The binder covered a broad surface on the GTP-dependent dephospho-CoA kinase from Thermoprotei, made up of exposed strand edges and a neighboring, largely hydrophobic stretch of helices and strands. It was a 64-residue minibinder, which laid its opening strand against the former and its first and third helices against the latter.

Target sequence: MREPVGILIEGEDFYEVARKVSSIIREDRSWCVGDLVVKTLIDIGFVPDVAIIDGKTLREKEIDIKPIEHIYRSYGEIFKIKNPSGHINLEIIDLIKKIVEIKRKTLILVDGEEDLLSLPVIAYAPDNEYVIYGLPGRGVIVIKINSFIREKVFKILEQMIPIAYDS

Starting binder: QLFLRVNEEKMAKFFARSAKNEASKKEVKDFVKKIDKAKAKDDDDEAVEEEFQQMLAFLLLEDA

The predicted pose of the binder on its target:
Amino acid sequence: MREPVGILIEGEDFYEVARKVSSIIREDRSWCVGDLVVKTLIDIGFVPDVAIIDGKTLREKEIDIKPIEHIYRSYGEIFKIKNPSGHINLEIIDLIKKIVEIKRKTLILVDGEEDLLSLPVIAYAPDNEYVIYGLPGRGVIVIKINSFIREKVFKILEQMIPIAYDS
Amino acid sequence: QLFLRVNEEKMAKFFARSAKNEASKKEVKDFVKKIDKAKAKDDDDEAVEEEFQQMLAFLLLEDA
């Protein structure tokens, strides 16, 4: 008998979806990727342990990101990383490992696109922690990390091309 | 600075090889269509990335 690896929570009402998400997450650490899902969870009183946002969607909707930054600055850490569209900055691996050890609320501000960064989180965060991310037009994905889904992610990462850019 | 970059053609082949159910196979076809449209318009990498995320979610959740 296999345990479910993850679930898609569908719905048009972002707050109802967010309440369902928060009811699934147990006491283990939550890694939340995406502007709207992070904002919505915070609005209903659930602060993700780790939030990864680029601020673009919130800015387009004229929603101020500073209250989110304030929460994490007051109770935790804020980190920044550059991540171009269609890429995963491998620096994220060391950042994830650091965050695992810090054990405080953490915000990662992404200069670029954060959508692919759920993959390295699944690959490198501990088993039994949760990854949450939005799926535009569908809803929210909630994944409980285990060795099975981690192996799937490694196979996906193997299809990507290593590349170096000057910084 | 070291990165991994998505190769759309290689990824599409991987997903086609990996997809087992009809919903996942449909997402692979939609991803290929979005790649072709983005090349023709020479813009909209975000639309391709969104479709990639949907295809990825279906693949990750297969067997759930």

Every structure here was predicted, and every outcome was inferred from those models without measurement. Each design was made from, and compared with, the best one so far, called the parent. Numbered residues belong to the binder unless assigned to the target.

## Design 1: Charges on the third helix

The first design combined Asp45Glu, Glu49Arg and Ala57Glu. Asp45 had grazed target Ser85, Glu49 had hydrogen-bonded to that serine near the target's acidic Glu113 and Asp115, and Ala57 had rested on target Leu135 and Ile141.

Predicted affinity fell, and the parent was kept. Arg49 formed salt bridges with both acids and Glu57 hydrogen-bonded to target Tyr133, but Glu45 made no lasting contact and Leu61 left target Ile7 and Leu8. Placing a carboxylate among hydrophobic residues at 57 may have outweighed the gains.

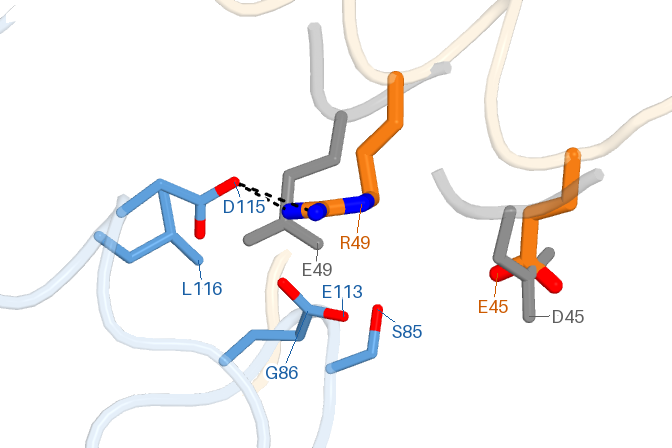
Glu49Arg and Asp45Glu near target Ser85, Glu113 and Asp115, with old side chains gray, new ones orange and target residues blue. Throughout, dashed lines are the polar contacts of just the one model drawn; a bond that most other predictions lack is treated as absent in the text.

## Design 2: Threonine in the strand

Phe3Thr replaced a ring that lay against target Pro84, His87, Ile88, Asn89 and Tyr165.

The change was predicted to be deleterious and was dropped. Threonine preserved the backbone hydrogen bond to target Ile163 but no longer reached Pro84. A small polar side chain probably covered this patch less well.

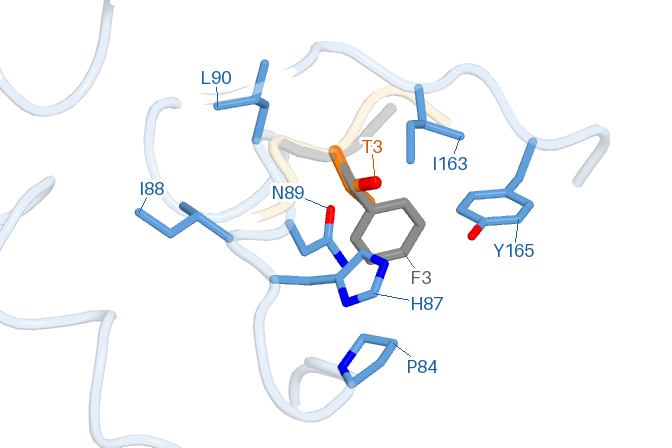
Phe3Thr among target Pro84, His87, Asn89 and Tyr165.

## Design 3: Positions 3, 46 and 54

Phe3Ile altered the same site, alongside Glu46Asp and Gln54Tyr. Glu46 had sat near target Glu113, while Gln54 had touched target Leu135 and hydrogen-bonded to the backbone of target Pro136.

Predicted affinity was essentially unchanged, so the parent stayed. Ile3 kept the ring's partners, suggesting that an aliphatic group could serve here. Asp46 had no stable contact, and Tyr54 traded the hydrogen bond for packing against target Arg138.

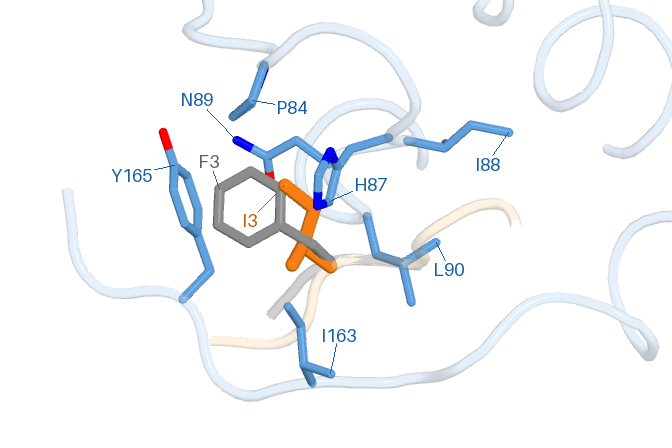
Phe3Ile beside target Pro84, Ile88, Ile163 and Tyr165.

## Design 4: Positions 53 and 60

Gln53Lys was paired with Leu60Asn. Gln53 had hydrogen-bonded to the backbone of target Asp115. Leu60 had leaned on target Ile149, its backbone bonding to target Lys152.

Predicted binding was far weaker, and the pair was discarded. The complex could not be modelled reliably, so new contacts were unknown. A polar amide at a hydrophobic site was a plausible cause, though Lys53 could also have contributed.

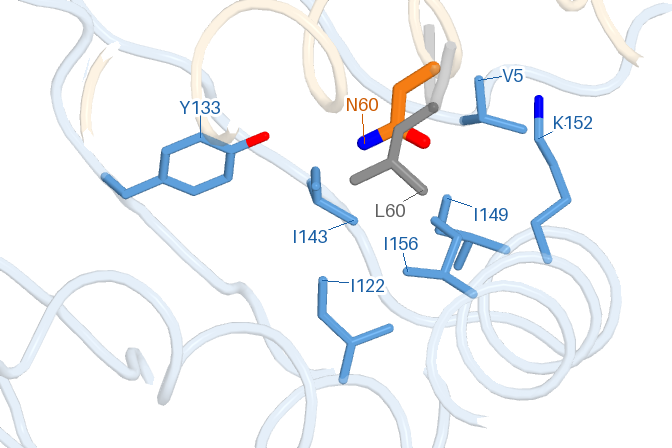
Leu60Asn near target Ile149, Lys152 and Ile156.

## Design 5: Two loops

Asn7Asp changed a residue resting on target Ile161, and Asp63Pro changed one in the tail that only brushed target Arg2.

Predicted affinity rose, making this the new parent. Asp7 stayed on Ile161, while Pro63 grazed target Phe148 and Ala64 now packed against it. Proline may have steadied the tail beside that ring, but neither change was tested alone.

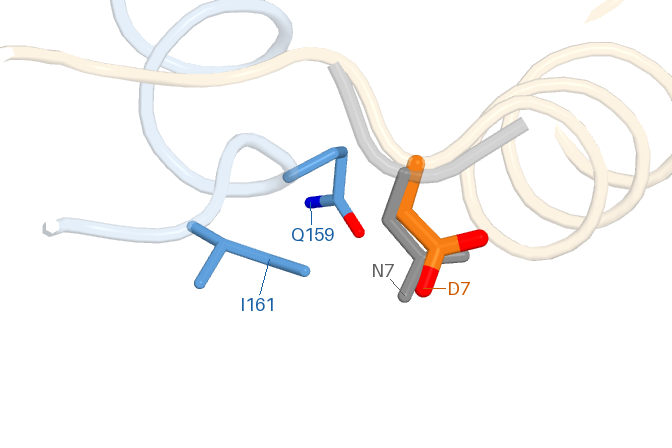
Asn7Asp beside target Gln159 and Ile161.

## Design 6: Positions 1 and 3

Gln1Ser came with Phe3Tyr. In this parent, Gln1 touched and hydrogen-bonded to target Glu91, and Phe3 still occupied the patch around target Pro84.

The pair was predicted to be neutral and was not retained. Ser1 kept the hydrogen bond and its backbone pairing with target Tyr165, though it lost the packing. Tyr3 matched the old ring's contacts.

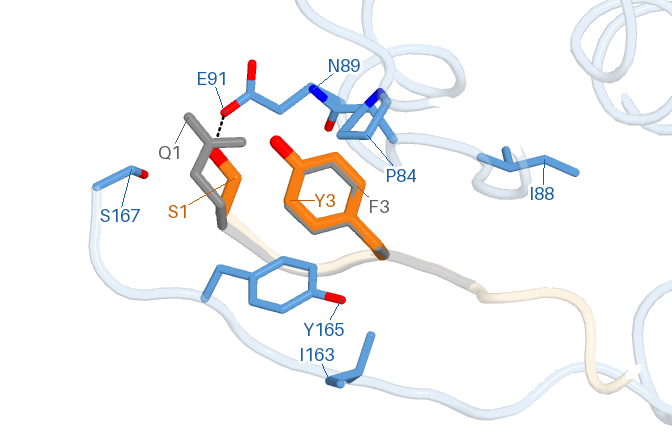
Phe3Tyr and Gln1Ser with target Pro84, Asn89, Glu91 and Tyr165.

## Design 7: Larger side chains

Leu2Tyr, Val6Ile and Phe14Trp each added bulk. Leu2 had touched target Leu90 and Ala164, Val6 had made a backbone bond to target Gly86, and Phe14 had covered target Lys155, Ile156 and Gln159.

Predicted affinity decreased, and all three were dropped. The new rings found no new partners, Ile6 added packing on target Gly86 and Leu116, and Phe15 lost contact with target Ile156. The extra volume may have shifted the first helix.

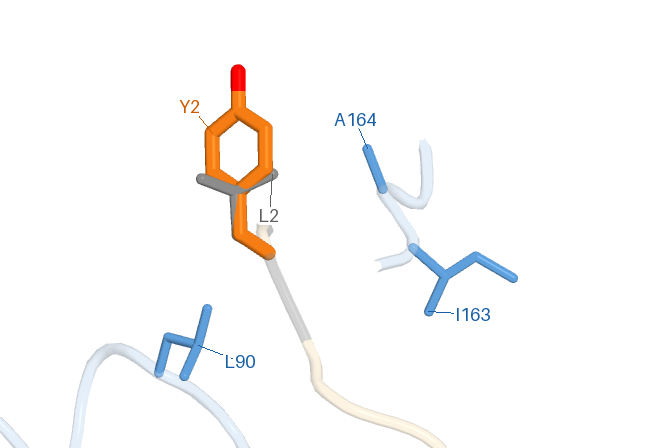
Leu2Tyr against target Leu90, Ile163 and Ala164.

## Design 8: Tyrosine alone

Phe3Tyr was next made by itself, adding a hydroxyl to the ring between target Pro84 and Tyr165.

Predicted affinity held steady, as did the parent. The contacts were the same, and the hydroxyl apparently found no useful partner.

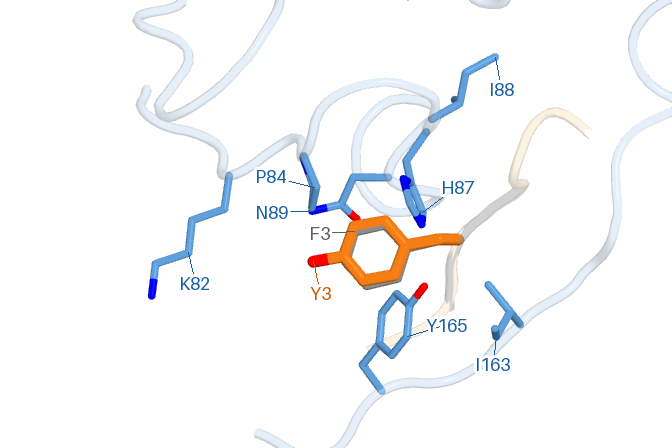
Phe3Tyr near target Lys82, Pro84, Asn89 and Tyr165.

## Design 9: Positions 4 and 27

Leu4Ala shortened a side chain nestled among target Leu90, Leu157, Met160 and Pro162. Glu27Phe replaced a second-helix residue that formed a salt bridge with target Arg138.

Predicted binding was weaker, and the design was set aside. Ala4 kept its backbone bond but packed only against Met160, while Phe27 merely skimmed the arginine. Either the underfilled pocket or the lost charge pair could have been responsible.

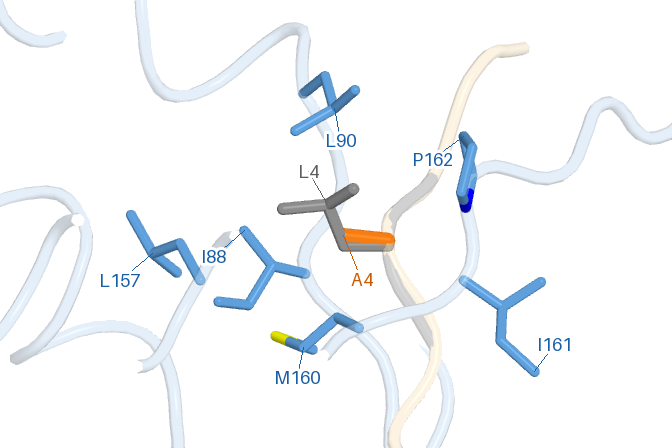
Leu4Ala among target Leu90, Leu157, Met160 and Pro162.

## Design 10: Rings at 2 and 4

Leu2His and Leu4Phe replaced two strand leucines that both touched target Leu90.

Predicted affinity was about the same, leaving the parent in place. His2 lost contact with target Ala164, but Phe4 retained all the leucine's partners. The pocket seemed able to accept a larger hydrophobic group.

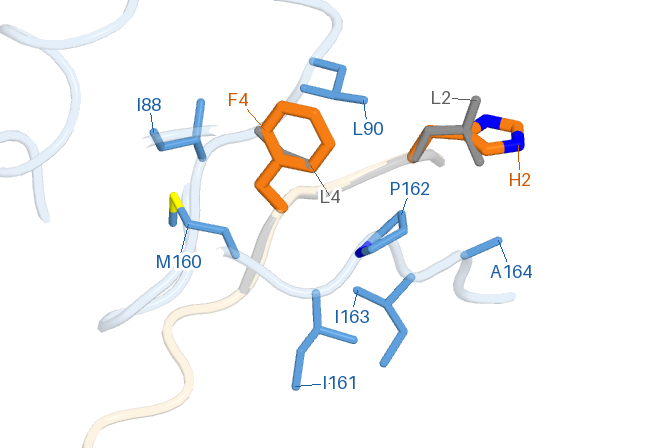
Leu4Phe and Leu2His beside target Leu90, Met160, Pro162 and Ala164.

## Design 11: Two arginines

Arg5His and Arg17Ala replaced one arginine lying across target His87 and Ile163 and another that just reached target Gln159.

Predicted affinity fell, so neither was kept. His5 touched His87 but missed Ile163, and Ala17 had no persistent contact. Arginine's long aliphatic stem may have provided useful packing at position 5, although that change was not isolated.

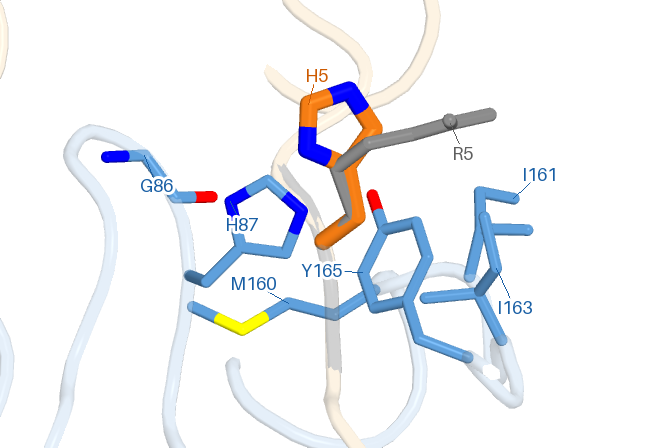
Arg5His near target His87, Ile161 and Ile163.

## Design 12: The end of the third helix

Leu59Glu, Leu60Gln and Glu62Leu changed three residues whose backbones all hydrogen-bonded to target Lys152.

The set was predicted to be strongly deleterious and was discarded. All three bonds vanished, Gln60 only brushed target Val5, and Phe58 and Leu61 also lost packing. Since side chains did not make those bonds, the changes probably displaced the helix end as a whole.

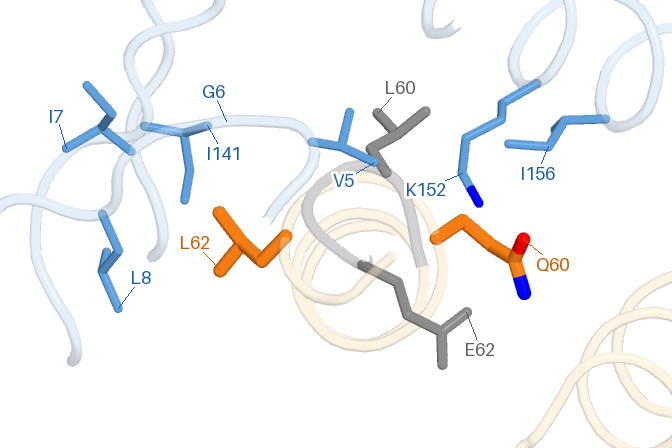
Leu60Gln and Glu62Leu near target Val5, Ile141, Lys152 and Ile156.

## Design 13: Positions 3 and 53

Phe3Thr returned with Gln53Trp. Phe3 had its usual broad contacts, while Gln53 now only skirted target Asp115, Leu116, Tyr133 and Leu135.

Predicted affinity decreased, and the parent remained. Trp53 packed against target Asp115, Leu116, Ser118 and Tyr133, but Thr3 packed only on target Asn89. Given design 2, threonine was the likelier liability, leaving tryptophan's own effect unresolved.

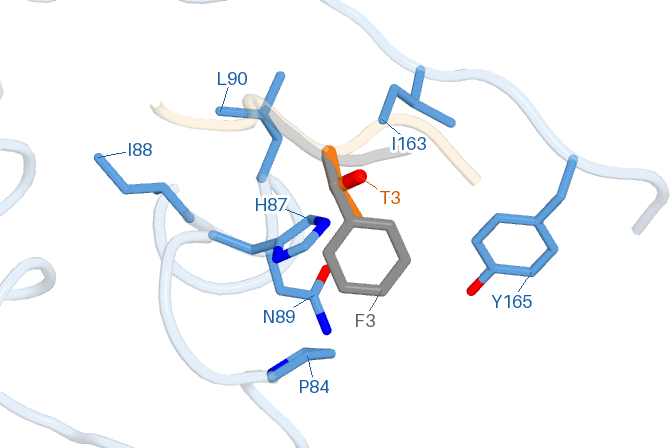
Phe3Thr with target Pro84, Ile88, Asn89 and Tyr165.

## Design 14: Positions 3, 42 and 59

Phe3Tyr was combined with Asp42Gly and Leu59His. Phe3 lay on the patch around target Pro84, Asp42 sat in a loop without lasting target contact, and Leu59 bonded to target Lys152 through its backbone.

Predicted binding was stronger, and all three changes passed into the new parent. His59 kept the bond and added packing on target Ile156, whereas Tyr3 and Gly42 gained no contacts. Tyrosine alone had been neutral, so the histidine contact or a more relaxed loop at glycine was the likelier source.

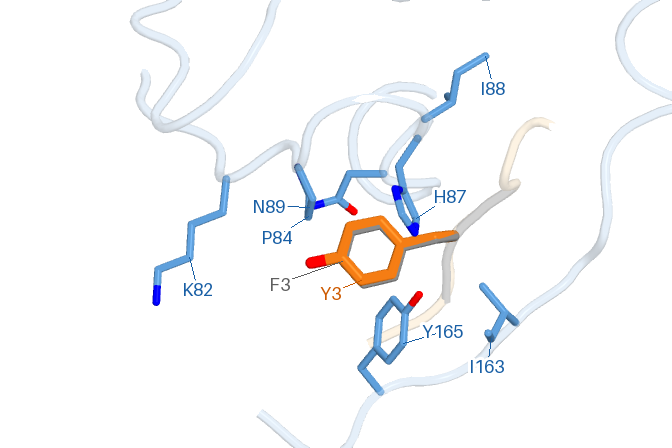
Phe3Tyr beside target Pro84, His87, Asn89 and Tyr165.

## Design 15: An amide at 57

Ala57Asn enlarged the small residue facing target Leu135 and Ile141.

Predicted affinity increased, and this became the parent. Asn57 kept both contacts and also touched and hydrogen-bonded to target Tyr133. Leu56 and Leu60 gained packing on target Ile156, although Phe14 lost it and Leu61 left target Leu8. Glu57 had reached the same partners in design 1, so a shorter, uncharged group may have suited this hydrophobic setting better, though that design carried other changes.

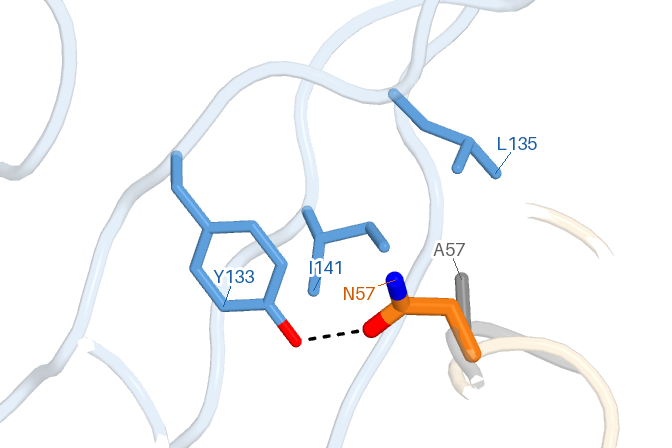
Ala57Asn with target Tyr133, Leu135 and Ile141.

## Design 16: Positions 1 and 60

Gln1Lys was paired with Leu60Ala. Gln1 had hydrogen-bonded to target Glu91, and Leu60 had spanned target Ile149 and Ile156.

Predicted affinity fell sharply, and both were dropped. No trustworthy bound structure emerged. Lysine should be compatible with a nearby glutamate, so suspicion fell on the lost leucine, which had also been replaced in designs 4 and 12.

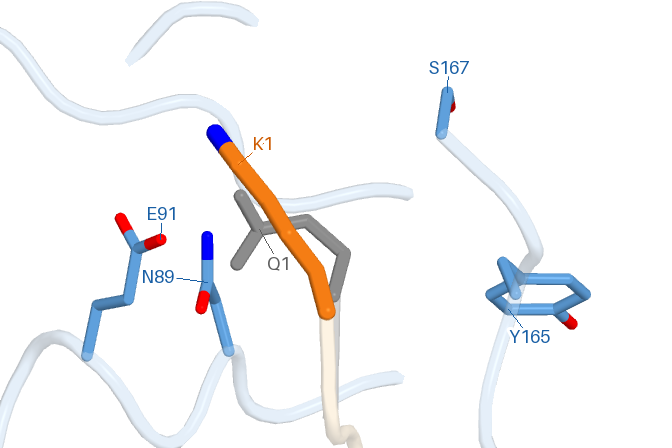
Gln1Lys near target Asn89, Glu91 and Tyr165.

## Design 17: The C-terminus

Ala64Asn changed the binder's terminal residue, which rested on target Phe148.

The change was predicted to be neutral and was not adopted. Asn64 made the same contact, suggesting that the site did not depend on alanine specifically.

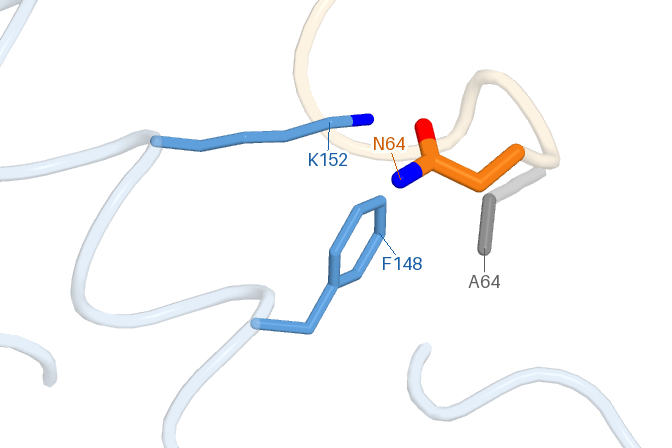
Ala64Asn beside target Phe148 and Lys152.

## Design 18: Three aromatic residues

Arg5Trp, Lys10Tyr and His59Trp were made together. Arg5 had lain on target His87 and Ile163, Lys10 on target Gln159, and His59 on target Ile156.

Predicted binding was weaker, so the parent stood. Trp5 exchanged Ile163 for target Ile161, Tyr10 hydrogen-bonded to Gln159, and Trp59 added packing on target Lys152 and Lys155. However, Asp7, Phe52 and Phe58 lost contacts, perhaps because the large rings altered how the binder sat.

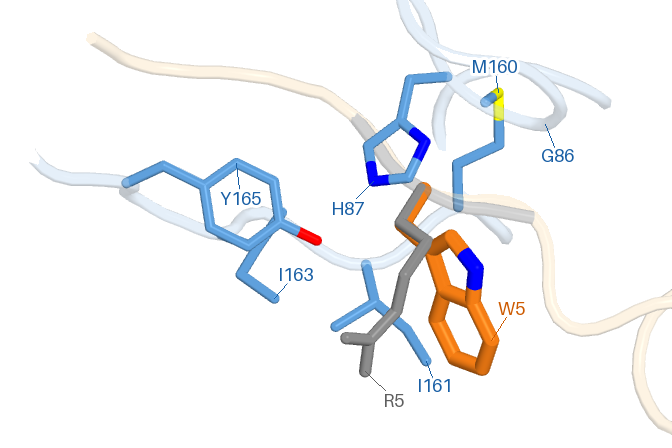
Arg5Trp near target His87, Ile161 and Ile163.

## Design 19: Positions 2 and 54

Leu2Met accompanied Gln54Glu. Leu2 had touched target Leu90 and Ala164. Gln54 had packed on target Leu135 and hydrogen-bonded to target Arg138 and the backbone of target Pro136.

Predicted affinity fell, and the pair was rejected. Met2 added contact with target Ile163. Glu54 formed a salt bridge with Arg138 but lost Leu135 and Pro136, while Glu50 and Phe52 also lost packing. A carboxylate cannot donate a hydrogen bond to a backbone carbonyl, which may have contributed, although Tyr54 had lost that bond in a neutral design.

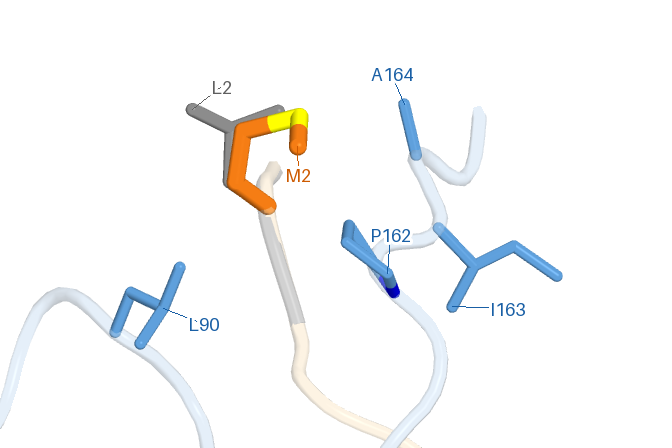
Leu2Met with target Leu90, Ile163 and Ala164.

## The resulting binder

Design 15 was the best overall. It carried Phe3Tyr, Asn7Asp, Asp42Gly, Ala57Asn, Leu59His and Asp63Pro, had a confidently modelled interface, and was predicted to bind far more strongly than the starting binder.

Final binder: QLYLRVDEEKMAKFFARSAKNEASKKEVKDFVKKIDKAKAKGDDDEAVEEEFQQMLNFHLLEPA

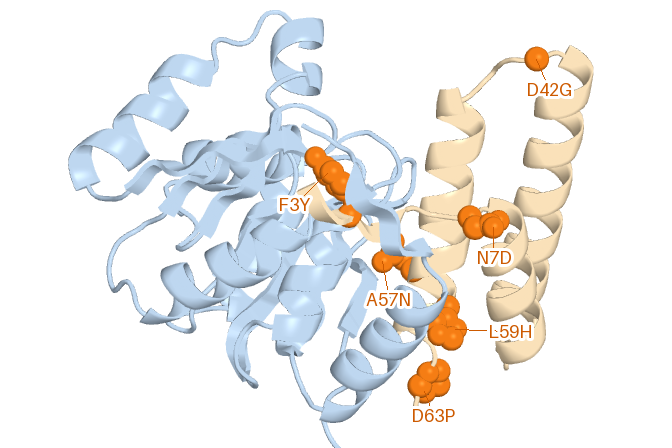
The final complex, with the target pale blue, the binder pale orange and the side chains that differ from the start as orange spheres.

On the strand, the predictions favored backbone pairing to the target, backed by substantial hydrophobic side chains. Position 3 accepted phenylalanine, tyrosine or, in one combination, isoleucine, but threonine was disfavored. Position 4 did best with leucine or phenylalanine filling the pocket by target Leu157 and Met160, and position 5 with arginine reaching target Ile163.

On the third helix, they favored asparagine at 57 bonding to target Tyr133, leucine at 60 against target Ile149 and Ile156, and a helix end whose backbone met target Lys152. Every design that replaced Leu60 had much lower predicted affinity, although each included other changes. Glutamine at 54 was worth retaining, and histidine at 59 and proline at 63 had support only in combinations.

The predictions argued against shrinking the hydrophobic anchors or making them polar, and against adding several bulky residues at once. Designs that gained salt bridges while losing packing elsewhere were also predicted to bind more weakly.